Researcher: The target is a MazG-like family protein from Clostridium: MENNQDLKIMVDDIEMLLDGILLSGVSVTLGGTLREVNRLAVSCDKFGLKEGASMLFKLEEALKMKRHSLNFDLDEVVKILAVLGSYVSLIKDKMKKL

The starting binder is a nanobody, numbered sequentially along its chain: QVQLQESGGGLVQAGGSLRLSCAVSGITVDELVAYWYRQAPGKQRELVAIIFNPDRQAYADSAKGRFTISRDNTKNTVYLQMDNLKPEDTAVYYCNAIKGDALYWGQGTQVTVSS

Folding the sequences together gives this model.
């Protein structure tokens, strides 16, 4: 019960992160956003959600390229956001059946 | 083979509306994450709207409140309804779709908003 509540909070936080990135525009990234991406990636890993952790670490790396004015790949960022969004939806559906 | 074909672009007066369509063949639209992006001459691509699995959408700040992304599984088509159009919305609009690791894209449709 308590572990499910912590998992729900983490999943809600990931959903809010994805929405925030999309709302602010993919091409605008703040340092606080990068710290939150890393925090949630580590949290996913601790919960054993290895696919979620991997996707969040990839998102962090892709967004760092934009912040540092390197070769930013919009399609890669959108792909990661799309896959994370689907992943969150799947987890929320499974949690609903518990 | 998977194909995405955009239609519905054109010339419209400021304040007007357009509905873009992205007809999908070769896979079912309910298996996709779909998005629209736009690119004006000399500018970077801008994500406009994305639709995940059936009940979740997100919008760029520039589109929120004016644009609506949707899909019709019966017609295997993704839509972008664009209302209250502004000259700064002038761009080529592209429909893209993702299934797993695969990225699919259309050829683009021109939207021109005159003042």
């Amino acid at each position: 019960m308590e572990n499910n509540q912590d998992l729900k909070i983490m999943v809600d936080d990931i959903e809010m992160l994805l929405d925030g990135i999309l709302l602010s525009g993919v091409s605008v990234t703040l340092g606080g956003t990068l710290r939150e991406v890393n925090r949630l990636a580590v949290s996913c890993d601790k919960f054993g959600l290895k696919e979620g952790a991997s996707m969040l670490f990839k998102l962090e790396e892709a967004l760092k390229m934009k912040r540092h004015s390197l070769n930013f790949d919009l399609d890669e960022v959108v792909k990661i956001l799309a896959v994370l969004g689907s992943y969150v939806s799947l987890i929320k559906d499974k949690m609903k059946k518990l | 083979q998977v194909q995405l074909q955009e239609s519905g672009g054109g010339l419209v007066q400021a304040g007007g509306s357009l509905r873009l369509s992205c007809a999908v063949s070769g896979i079912t639209v309910d298996e996709l994450v779909a998005y629209w992006y736009r690119q004006a001459p000399g500018k970077q691509r801008e994500l406009v709207a994305i639709i995940f699995n059936p009940d979740r959408q997100a919008y760029a700040d520039s589109a929120k409140g004016r644009f609506t992304i949707s899909r019709d599984n019966t017609k295997n088509t993704v839509y972008l309804q664009m209302d209250n159009l502004k000259p700064e919305d002038t761009a080529v609009y592209y429909c893209n779709a993702i299934k797993g690791d695969a990225l699919y894209w259309g050829q683009g449709t021109q939207v021109t908003v005159s003042s």

Where does it sit?

Modeller: All the structures and binding outcomes here are predictions, with no affinity measurements behind them. The nanobody lies across target helices bearing the hydrophobic L22, L23, V78 and A82, bordered by the charged E15, D19, D75 and K79. Its CDR loops and part of its framework make contact.

Researcher: Binder N53, in CDR2, grazes target S86. Say we engineer N53->I. Gain, loss, or no real change in binding?

Modeller: A predicted gain, so we keep it. I53 hydrogen-bonds to target S89 through its backbone, so the side chain may help indirectly, by settling the loop.

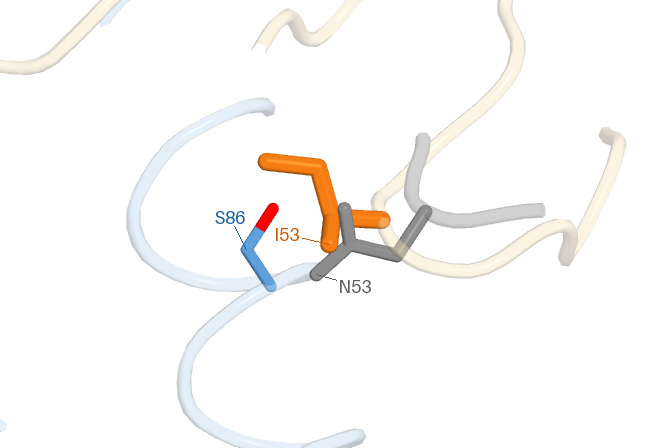
N53->I beside target S86, with the old side chain gray, the new one orange and target residues blue. Dashes in these pictures mark polar contacts in a single prediction; the text goes by what most predictions agree on, which may be fewer bonds.

Researcher: Binder K99, in CDR3, has no stable contact with the target. Is the binder improved by K99->R?

Modeller: It appears not; predicted binding is unchanged, and K99 stays. Arginine keeps the charge and finds no partner either. Binder L47 loses contact with target V26, at no evident cost.

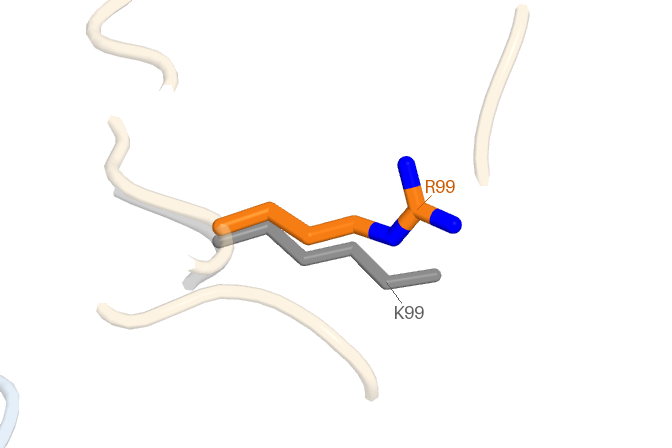
K99->R, with no target residue near enough to draw.

Researcher: In CDR2, F52 rests against target L22, A82 and G85, and I53 has its backbone bond to S89. Is F52->W + I53->Y an upgrade or a downgrade?

Modeller: Neither; a sideways move in the prediction, and not adopted. W52 hydrogen-bonds to the backbone of target L81 but leaves L22, while Y53 only brushes S89. Gains and losses may cancel.

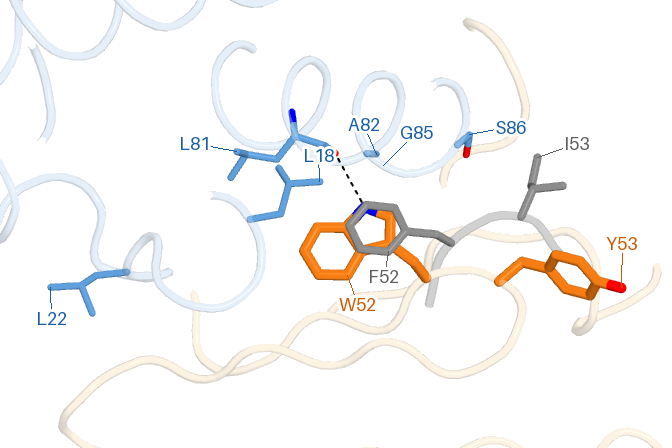
F52->W + I53->Y among target L18, L22, L81, A82, G85 and S86.

Researcher: Binder Y35, in CDR1, leans on target V78, and P54, in CDR2, skims S89. After Y35->R + P54->E, does it bind more or less avidly?

Modeller: Far less avidly, the prediction suggests, so both are dropped. No reliable binding arrangement emerges. A charge against hydrophobic V78 could be costly, as could losing proline's rigidity, but the two effects can't be separated.

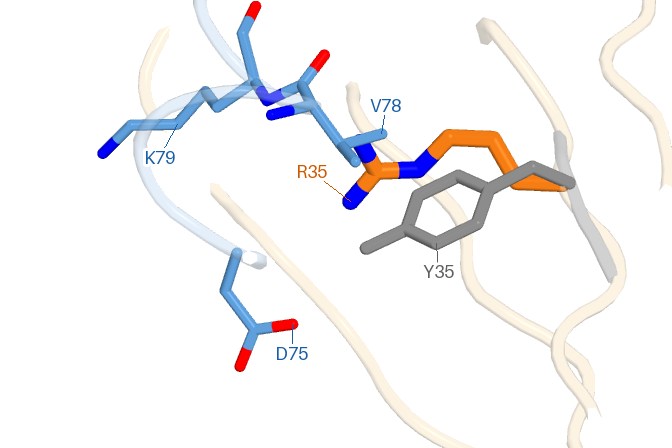
Y35->R near target D75, V78 and K79, with the variant overlaid on the earlier design's pose.

Researcher: Binder V33, in CDR1, sits against target A82. Is the V33->Y variant stronger or weaker than the best design so far?

Modeller: Much weaker, as modelled, again without a dependable placement on the target. Alanine's tiny side chain lets the helix come close, probably leaving room for valine but not a ring. V33 stays.

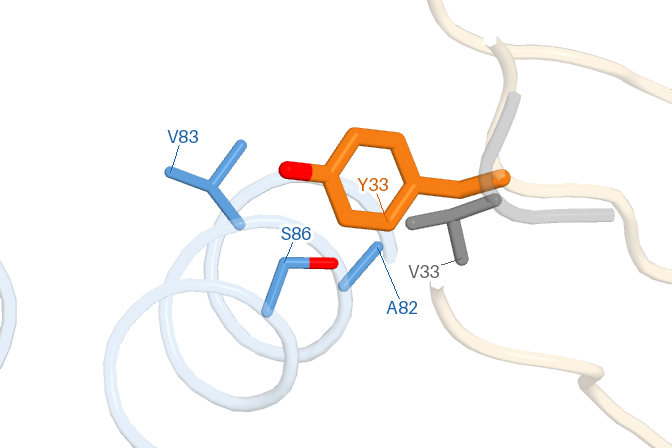
V33->Y near target A82, V83 and S86.

Researcher: Binder N96, in CDR3, just reaches target D75. With N96->S, would binding suffer?

Modeller: No, it is expected to hold steady. The shorter serine loses that marginal contact, which presumably contributes little. We retain N96.

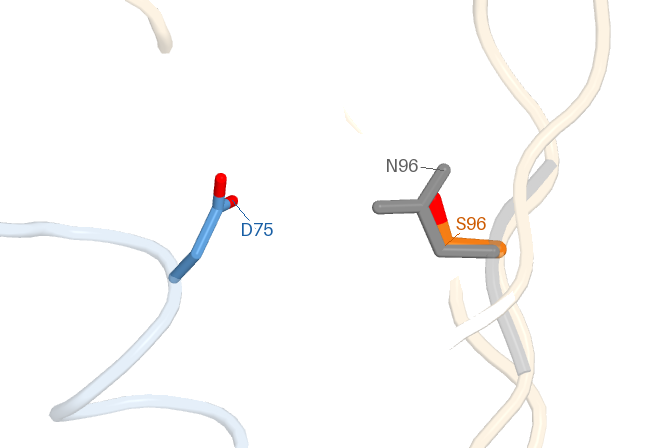
N96->S near target D75.

Researcher: Binder L103, also in CDR3, lies against target D75. Does L103->M bring a gain, a loss, or no real change?

Modeller: A computed gain, and it is carried forward. M103 keeps D75 and also reaches K79. Its longer, flexible side chain plausibly fits along the hydrocarbon stem of that lysine.

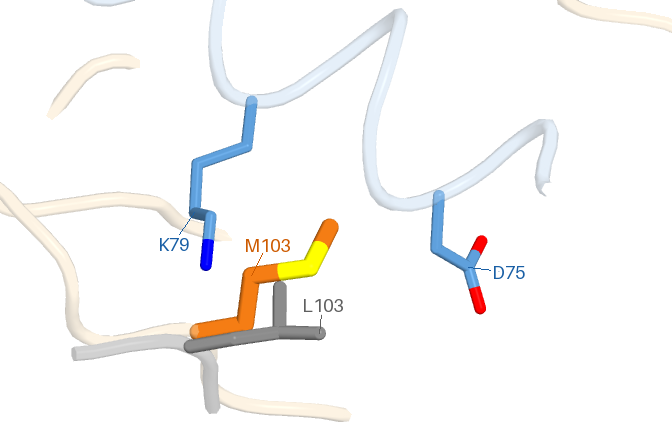
L103->M beside target D75 and K79.

Researcher: Binder R56, in CDR2, lies along target E15 and forms salt bridges with E15 and D19. Is R56->K an improvement?

Modeller: It appears not; predicted binding worsens, so R56 stays. Lysine bridges only to D19. The binder also loses L47's contact with target L22 and I53's backbone bond, which in the best design so far goes to S86. Arginine's broad guanidinium group can probably span both acids where lysine's amine cannot.

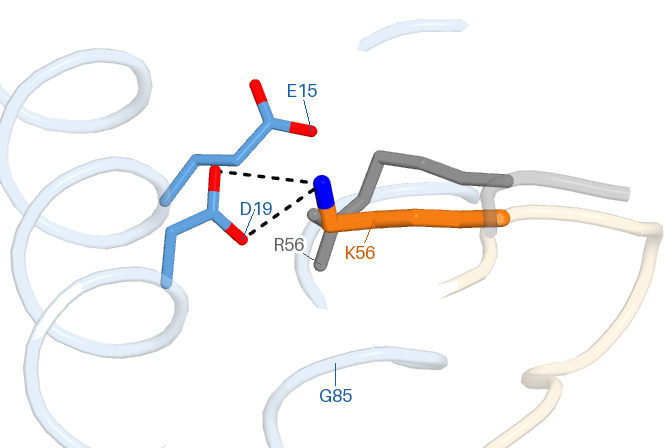
R56->K with target E15, D19 and G85.

Researcher: Its CDR2 neighbour Y59 only grazes target L23. Upgrade or downgrade for Y59->E?

Modeller: A predicted downgrade, which we discard. E59 brushes target L22 and L23, and such faint contacts don't explain the loss. A carboxylate may be unwelcome beside those leucines.

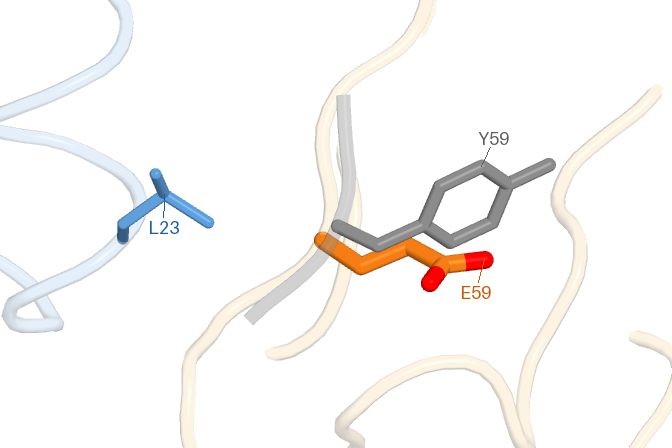
Y59->E near target L23.

Researcher: Binder A58, in CDR2, hardly reaches target D19, while I98, in CDR3, presses on V78, K79 and A82. Does A58->L + I98->V bind more or less avidly?

Modeller: More avidly, by the prediction, and both are kept. L58 fits against target D19, L22 and L23. V98 gives up V78, which binder M103 now covers, and binder W105 meets D75, though R45 and I50 lose contacts. Burying the target's leucines is an attractive explanation, but neither substitution is tested alone.

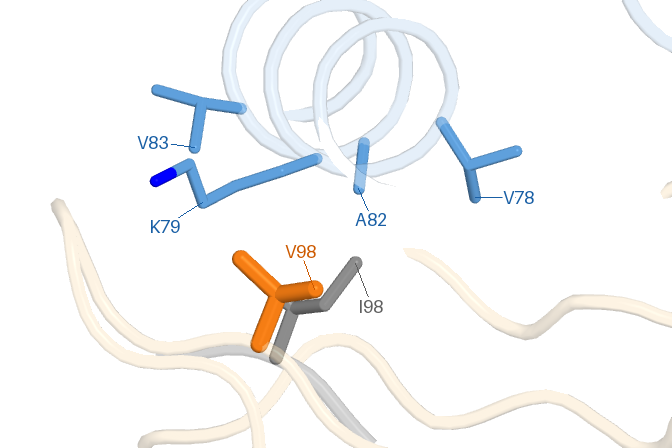
I98->V with target V78, K79, A82 and V83.

Researcher: Binder D55, in CDR2, makes no lasting contact, and A102, in CDR3, skims target K79. Is D55->G + A102->D a stronger binder or a weaker one?

Modeller: Neither; it is modelled as equivalent and set aside. G55 stays clear of the target, and D102 forms no salt bridge with K79. Opposite charges that are merely close seem to earn little.

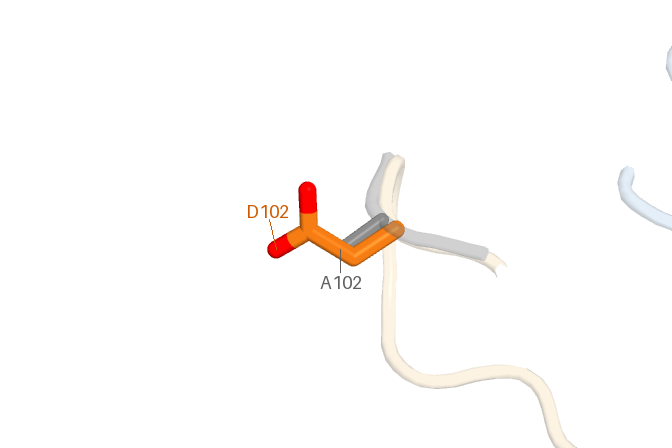
A102->D, with no target residue within drawing range.

Researcher: Back to binder L58, nestled against target D19, L22 and L23. Would binding suffer with L58->Y?

Modeller: Yes, heavily, according to the prediction, so L58 remains. Y58 holds only L22, while binder L47 loses L22 and W105 loses D75. The long, rigid ring probably cannot fit where leucine does and shifts the binder.

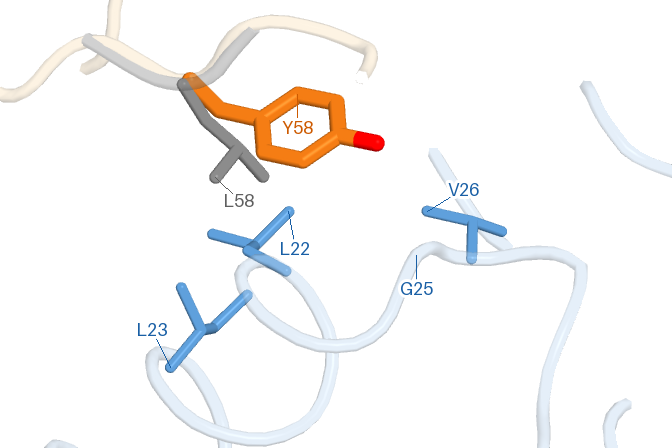
L58->Y near target L22, L23, G25 and V26, with the old binder overlaid on the new pose.

Researcher: Binder G100, in CDR3, brushes target K79 and V83. Gain, loss, or no real change for G100->E?

Modeller: No real change is predicted, and G100 stays. Glutamate touches the same residues just as lightly and probably remains mostly in solvent.

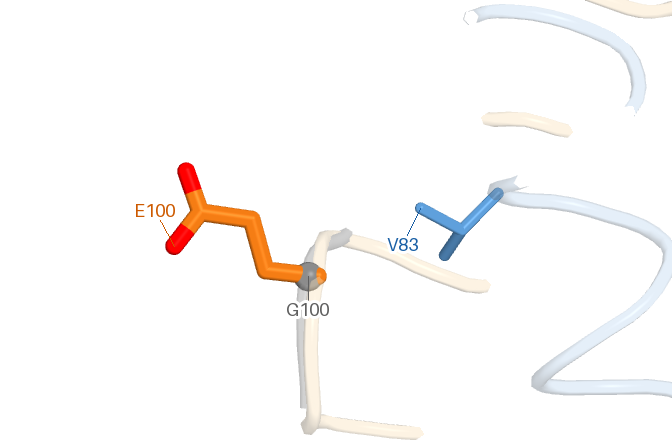
G100->E near target V83.

Researcher: Binder I53 has that backbone bond to target S86. Is the design improved by I53->T?

Modeller: It appears not; computed binding is level, so we stay with I53. Threonine keeps the backbone bond and adds a side-chain bond to S86, while binder W105 loses D75. The new bond may merely replace one to water. Both residues branch near the backbone and may shape the loop similarly.

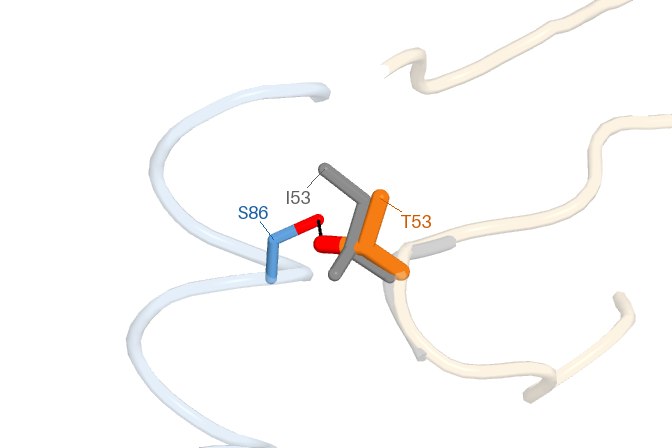
I53->T beside target S86.

Researcher: Binder Y35 still leans on target V78, and A102 skims K79. Is Y35->F + A102->L an upgrade or a downgrade?

Modeller: An upgrade, as modelled, and both go forward. F35 touches target V78 and A82, whereas L102 remains peripheral. Binder L47 gains L23 and I50 regains L22, though R45's salt bridge to D75, F52's contact with A82 and W105's with D75 disappear. Shedding the hydroxyl may let the ring settle on the hydrophobic surface, but the credit belongs to the pair.

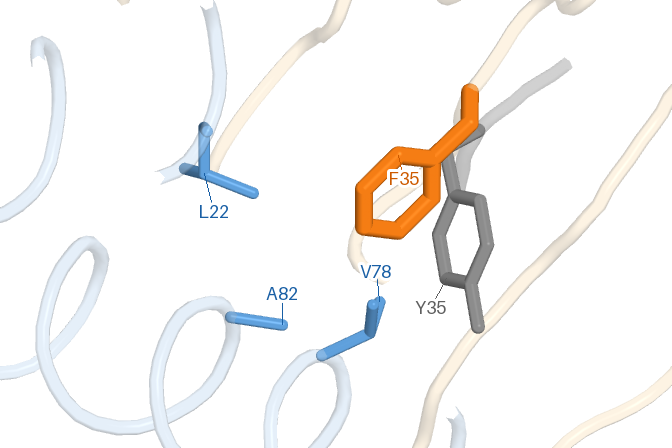
Y35->F with target L22, V78 and A82.

Researcher: Binder R56 bridges target E15 and D19, and L102 grazes K79. After R56->Y + L102->F, is binding more or less avid?

Modeller: Far less avid in the prediction, so neither is kept. Y56 lies against E15 and hydrogen-bonds to D19, but the salt bridges are gone. Binder F35 loses A82, and F52 trades L22 for A82. F102 is still marginal. Given the lysine result, losing arginine is the likelier cause, although this variant doesn't isolate it.

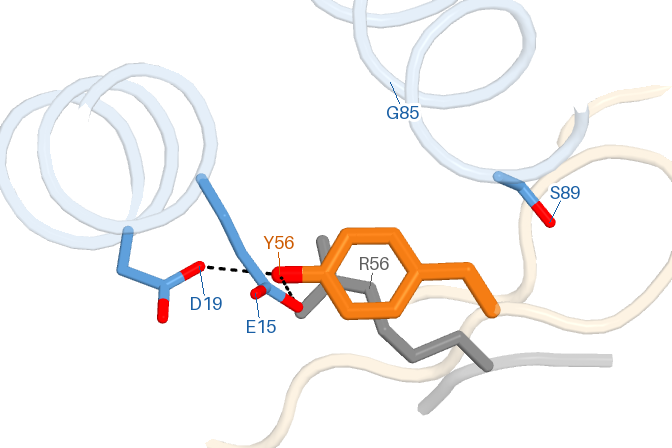
R56->Y with target E15, D19, G85 and S89.

Researcher: Binder D101, in CDR3, has a backbone hydrogen bond to target K79. Is D101->N stronger or weaker than the best design so far?

Modeller: Neither; it is predicted to bind equivalently, and D101 stays. N101 keeps the bond, which presumably needs no side-chain charge.

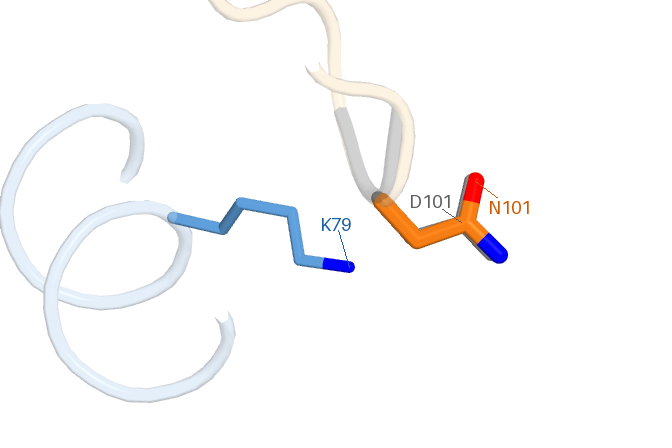
D101->N beside target K79.

Researcher: Which design comes out best overall?

Modeller: The one carrying Y35->F + N53->I + A58->L + I98->V + A102->L + L103->M. It is predicted to bind far better than the start, with a confidently modelled interface. Its sequence is: QVQLQESGGGLVQAGGSLRLSCAVSGITVDELVAFWYRQAPGKQRELVAIIFIPDRQLYADSAKGRFTISRDNTKNTVYLQMDNLKPEDTAVYYCNAVKGDLMYWGQGTQVTVSS

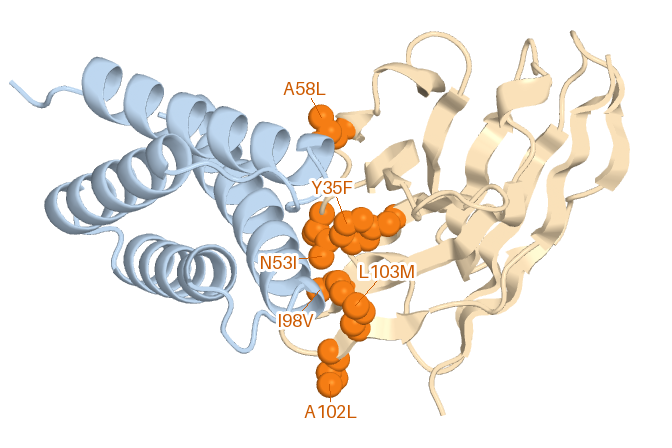
The whole final complex, with the target pale blue, the binder pale orange and side chains that differ from the start as orange spheres.

Researcher: So what does this target want from a binder?

Modeller: The predictions favor closely fitted hydrophobic side chains with a charged anchor at the edge. Binder L47, I50, F52 and L58 cover the patch around target L22 and L23. A small V33, an aromatic F35 and a compact V98 meet target A82 and its neighbours, while flexible M103 lies across D75, V78 and K79. Position 56 is best as arginine, pairing with target E15 and D19. Binder 53 and 101 contribute backbone bonds, with isoleucine or threonine suiting 53.

They argue against bulky rings at binder 33 and 58, replacing R56, and glutamate at 59. Arginine at 35 is suspect, though it appears only alongside another substitution. The polar and charged substitutions tried around the rim, at 96 and 99 to 102, bring no predicted benefit.